User: A lysine on one helix of the Actinomycetes swarming motility protein YbiA offers a charged tip amid largely hydrophobic neighbours. How does this minibinder meet it?
Target: MADPITRFDGEHRFLSNFHVTPLEVHLGLFEPGVVRAASGEHAFQALKTTDAGERAAVLACETPGRAKRAGRRVTLRPNWDNLRLFVMEMVVRGKFRDPALAELLIATGDAHLVEGNTWGDRFWGVDLSDGRGLNMLGLTLMKERARLIALHGAG
Starting binder: RKFDYKTEINFNGIKYRARLVDKYRISIKTSTGEKLDFRISENGDAYLNGKKIEGVHYTPYPFDKDEIAIASFLFLVTSLFLYLLEQSQ

The predicted pose of the binder on its target:
Amino acid sequence: MADPITRFDGEHRFLSNFHVTPLEVHLGLFEPGVVRAASGEHAFQALKTTDAGERAAVLACETPGRAKRAGRRVTLRPNWDNLRLFVMEMVVRGKFRDPALAELLIATGDAHLVEGNTWGDRFWGVDLSDGRGLNMLGLTLMKERARLIALHGAG
Amino acid sequence: RKFDYKTEINFNGIKYRARLVDKYRISIKTSTGEKLDFRISENGDAYLNGKKIEGVHYTPYPFDKDEIAIASFLFLVTSLFLYLLEQSQ
């Protein structure tokens, strides 16, 4: 096991939802169509709602931070608490469709990926002040890593 | 010992009632009467009804034993939902 990656900054910034990179999200049969976003954070926050106007407003934000703040005000889609992990997985899949990003993710090998943060997000990440959190973004990234490795082995 | 985590997924007109039955295993009952067993093996590989699912590998974060059950439950449920989505074609 390689040493864990516990901060998505510096050379590992590409793992962060705040990394600015264009992506397309396809939800398949769950929601036909494509959502195009400037970052994982834009995409995730926009997909919290089915209201076209609210979604457009989130996607139009200048920065991921502004998109996150706008996302706090949207009308949540039904069953959001049960859907947020699925949405995040599809956002991560969309982001890592980029071959350069996919290669970087695969190159992390078998390292634990941990979204360490100082803003208290214990669902998506781990609060560095006490080492507690579910790290669901890290688990989602590691799942996509495994999927990409399997696809490359098949290929 | 006690695995009280459960949820319901509605997909393609079918309700999937999933519950955690072991640290790395969920049991699913569907509204059509089907039963599914989805588990993670000791080496992190995923199995649906005993068959290995390619491209699904669980790498648990080792911070806290109390968090493993909920993290594994959430991982298993979302992996099942994505598997169902992919099989629907």

Advisor: The binder's F75, T78 and S79 hydrogen-bond to that lysine, K143. Their helix also covers target F86 and M136, while the preceding loop reaches target H112 and R132. Every structure here, and every rise, fall or tie, is a computational estimate rather than a measurement.

User: What happens with binder swaps G to R at loop position 55, A to W at helix position 71 and S to A at helix position 88?

Advisor: The mutant ranks far lower, with no reliable pose. All three originally just graze the target. A71 faces target L134, M136 and L139, where tryptophan may not fit, though its effect isn't isolated.

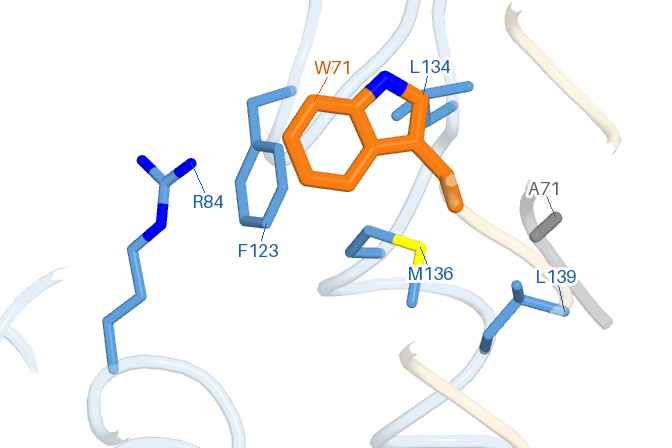
A71W on the parent's pose near target L134, M136 and L139, with the old side chain gray, the new orange and target residues blue. Only one of the repeated predictions is pictured each time, with dashes for its possible hydrogen bonds; a bond that most other predictions lack is treated as absent in the text.

User: And T to M at strand position 7, with L to M at helix position 82?

Advisor: This ranks higher and becomes the parent. M7 rests against target N82, which threonine only brushed. M82 trades target F86 for M90 and R93 while keeping E89. Methionine's flexible reach plausibly helps at either position.

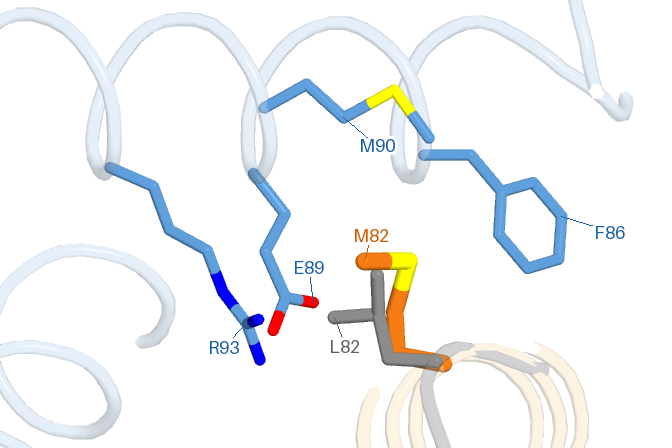
L82M beside target F86, E89, M90 and R93.

User: What about I to Y at strand position 9, E to Y at loop position 67 and L to M at helix position 74?

Advisor: Lower, so the parent stays. Y9 loses most of isoleucine's contact with target F86. Y67 still lies against target R132, G133 and L134, but without glutamate's salt bridge and hydrogen bond. M74 keeps leucine's partners. The cost can't be pinned on one swap.

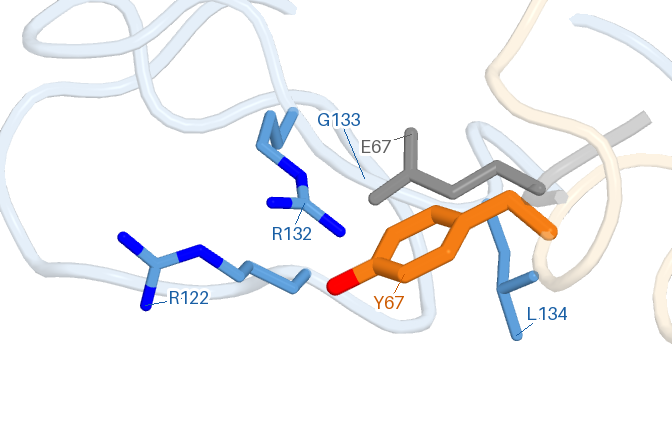
E67Y beside target R132, G133 and L134.

User: Y to F at loop position 61, plus A to Y at 71?

Advisor: It ranks far lower, and no dependable pose emerges. Y61 only skims target V114, N135 and L139, and phenylalanine merely removes its hydroxyl. Another large ring at 71 makes crowding the likelier explanation.

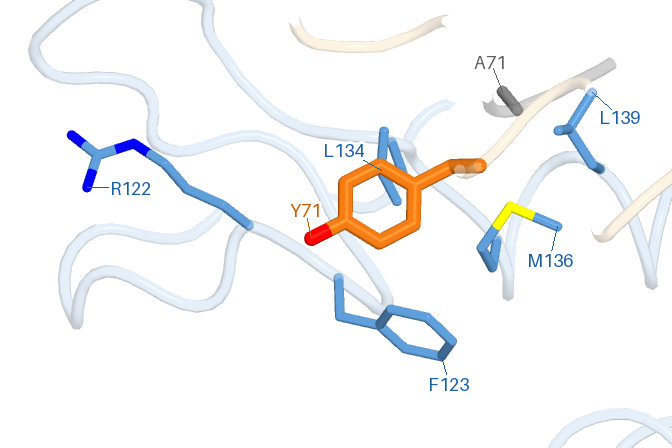
A71Y on the parent's pose near target L134, M136 and L139.

User: Y to K at 61, E to D at 67 and T to S at helix position 78?

Advisor: The ranking is lower. K61 just grazes target H112, and the shorter D67 loses the hold on target R132 and G133. S78 adds a hydrogen bond to target E89, but the pose shifts, and binder I70 and L74 leave target L134 and M136, respectively.

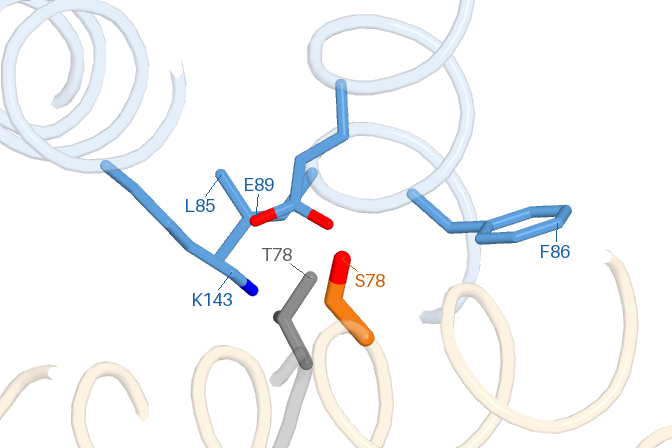
T78S beside target L85, F86, E89 and K143.

User: Y to A at 61, with L to F at helix position 85?

Advisor: This mutant ranks level with the parent, which stays. A61 hardly reaches target H112, while F85 keeps target L29 and adds G28. The lightly engaged tyrosine seems dispensable, unless the swaps offset each other.

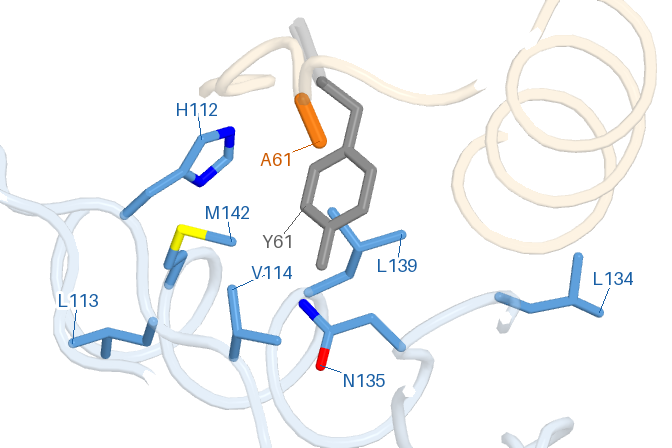
Y61A near target H112, V114 and L139.

User: P to I at loop position 60 and F to K at helix position 81?

Advisor: Far lower, without a trustworthy pose. F81 lies against target F86, an aromatic partner poorly suited to charged lysine. P60 only brushes target H112, but its ring may shape the loop. Either loss could matter.

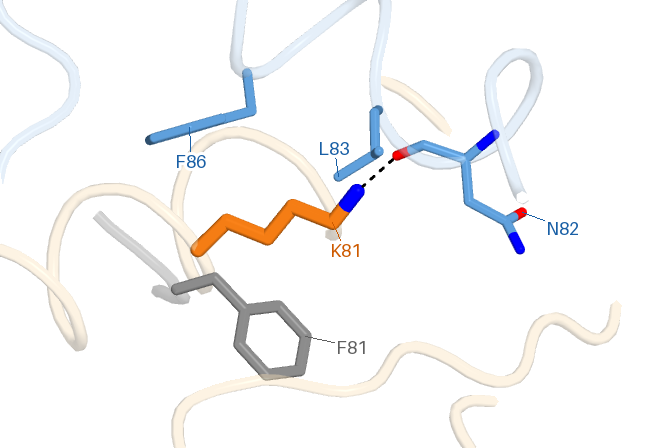
F81K on the parent's pose near target N82, L83 and F86.

User: L to M at 74, paired with L to I at 85?

Advisor: The pair ranks lower. M74 keeps target L85 and F123 but loses M136, and binder I85 only skims target L29, where leucine sat firmly. Leucine's branching may fit both spots better.

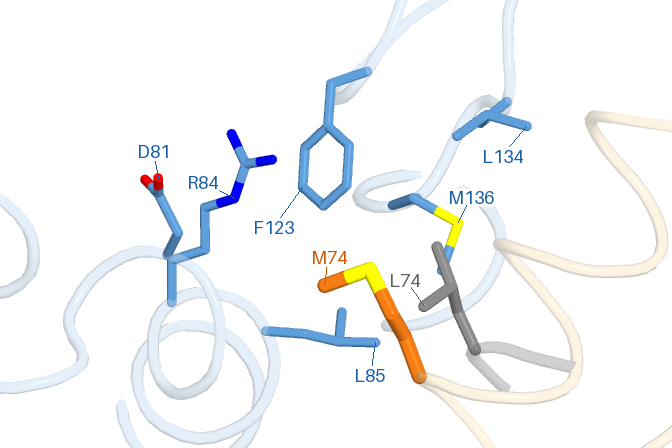
L74M beside target L85, F123 and M136.

User: G to D at 55 and E to Y at helix position 86?

Advisor: These rank lower. D55, like glycine, scarcely meets target R147. Y86 touches target M90 and R93 and hydrogen-bonds to the backbone of H26, but gives up glutamate's salt bridge to R93. That charge pairing may be worth more.

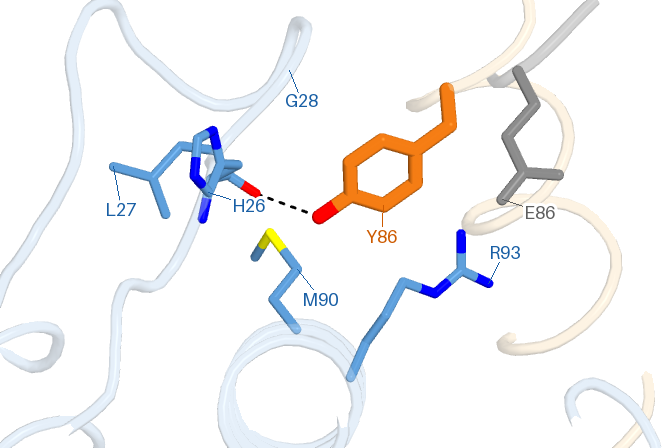
E86Y beside target H26, M90 and R93.

User: F to Y at helix position 75, and Q to R at 89, the binder's last residue?

Advisor: The mutant comes out lower. Y75 lies against target K143 as phenylalanine does, and position 89 stays peripheral. Binder D64 loses its salt bridge to target R132, and I9 leaves target F86, but the local contacts don't explain why.

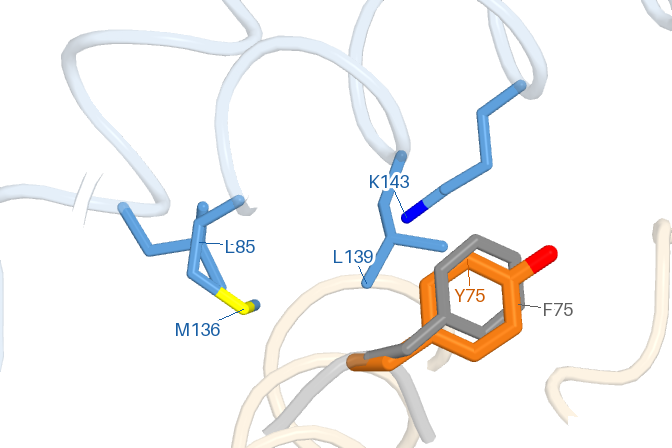
F75Y beside target M136, L139 and K143.

User: Y to E at 61 with E to L at 67?

Advisor: Higher, making this the new parent. E61 forms a backbone hydrogen bond with target H112. L67 keeps hydrophobic contact with target G133 and L134, and binder F63 and D64 gain packing on target V114 and R132, respectively. Glutamate's salt bridge at 67 is thus expendable here, perhaps because the loop seats better.

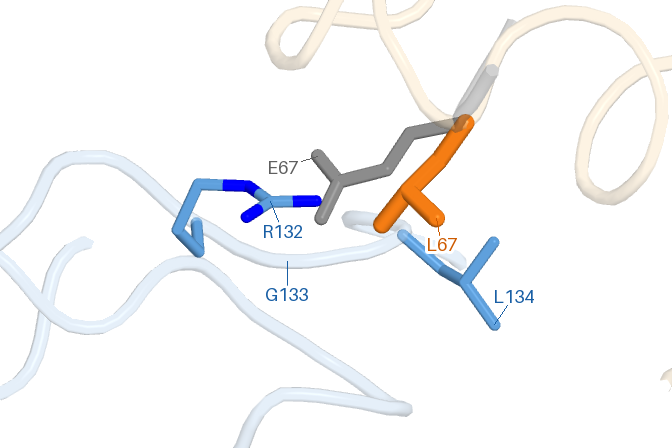
E67L beside target R132, G133 and L134.

User: E to D at 61 and F to L at loop position 63?

Advisor: The ranking is about unchanged, and the parent stays. D61 touches target H112 without the hydrogen bond, and L63 loses phenylalanine's contact with target V114 and V126. New packing by binder T59 and P62 may compensate.

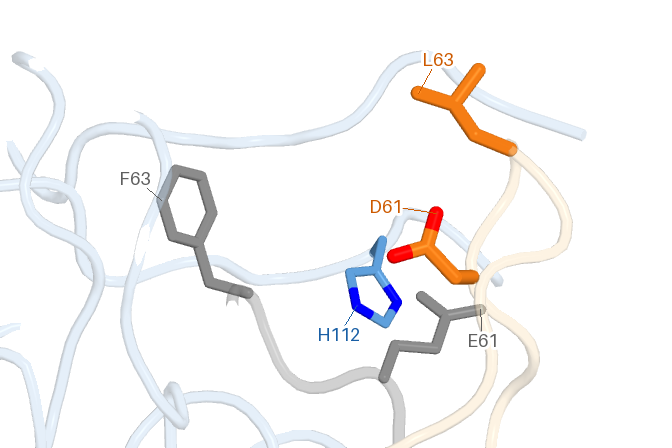
F63L and E61D near target H112, with the old binder laid onto the new pose.

User: V to F at 56 and P to Q at 62, both in that loop?

Advisor: Together they rank far lower. F56 reaches target K143, unlike valine, while Q62 loses proline's light touch on target H112 and L139. The pose shifts and binder F63 leaves target V114. Either the new bulk or the lost rigidity could disturb the loop.

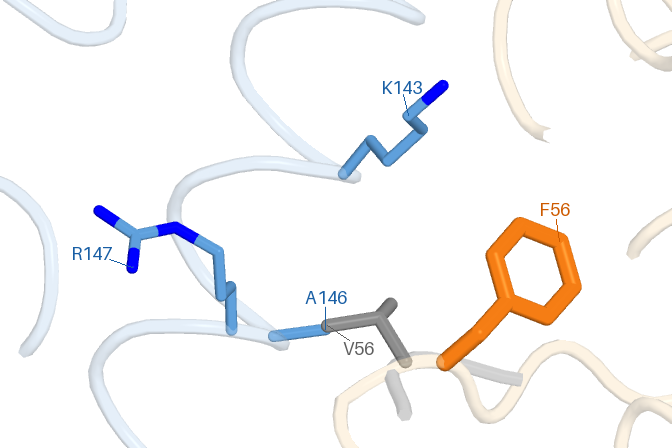
V56F near target K143, A146 and R147.

User: T to Y at loop position 59, F to M at 75 and S to T at helix position 79?

Advisor: This ranks higher and takes over as parent. M75 adds target M136 and L139 to phenylalanine's K143 contact, suggesting that a flexible chain suits this hydrophobic patch. T79 preserves serine's hydrogen bond to K143, which Y59 newly grazes. The credit can't be divided.

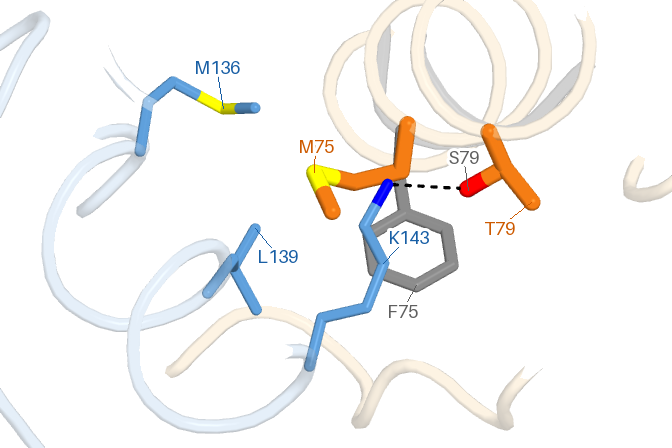
F75M and S79T beside target M136, L139 and K143.

User: N to D at strand position 10, with I to L at 53 and P to K at 60 in the loops?

Advisor: It ranks lower. Position 10 still only brushes target N79, and 53 stays clear of the target. K60 abandons proline's packing on target L139 and M142, and binder E61 loses its hydrogen bond to target H112, so the proline seems the likeliest loss.

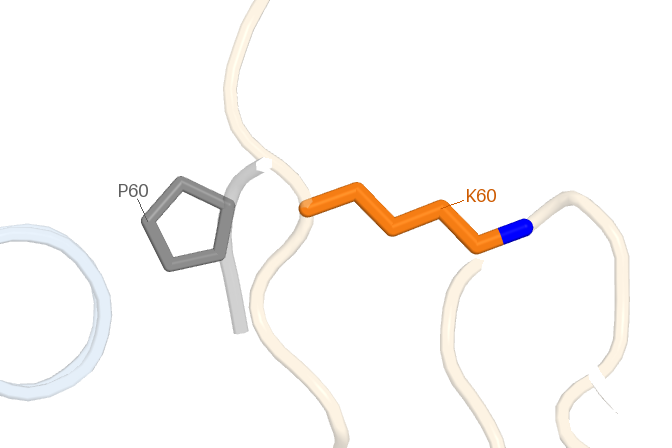
P60K, with the old binder laid onto the new pose and no target residue close enough to draw.

User: Which design is best overall?

Advisor: The parent carrying M7, Y59, E61, L67, M75, T79 and M82, which ranks far higher than the start and has a confidently predicted interface.
Its sequence: RKFDYKMEINFNGIKYRARLVDKYRISIKTSTGEKLDFRISENGDAYLNGKKIEGVHYYPEPFDKDLIAIASFLMLVTTLFMYLLEQSQ

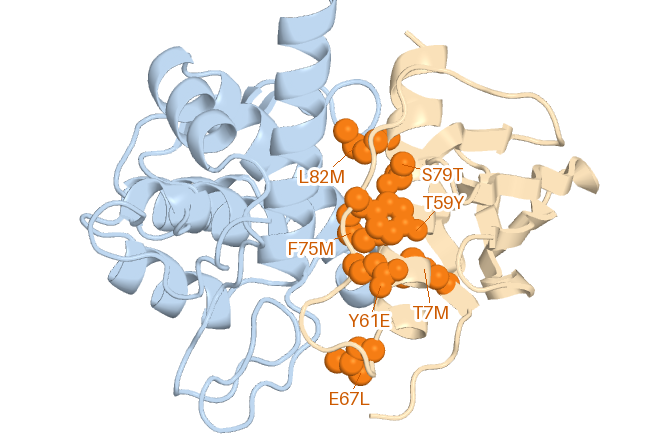
The final complex, target pale blue and binder pale orange, with side chains changed from the start as orange spheres.

User: What does this target want from a binder?

Advisor: The predictions favor a hydrophobic helix face: leucine at 74 against target F123 and M136, methionine at 75 against M136 and L139, phenylalanine at 81 against F86, and methionine at 82 against M90. Polar partners flank it, with a hydroxyl at 79 for target K143 and acids at 64 and 86 for target R132 and R93. Methionine at 7 meets target N82, and leucine at 67 covers target L134.

They also favor keeping prolines at 60 and 62, and avoiding large rings at 71, lysine at 81 and loss of the acid at 86. Since the swaps come in groups, each preference remains an inference.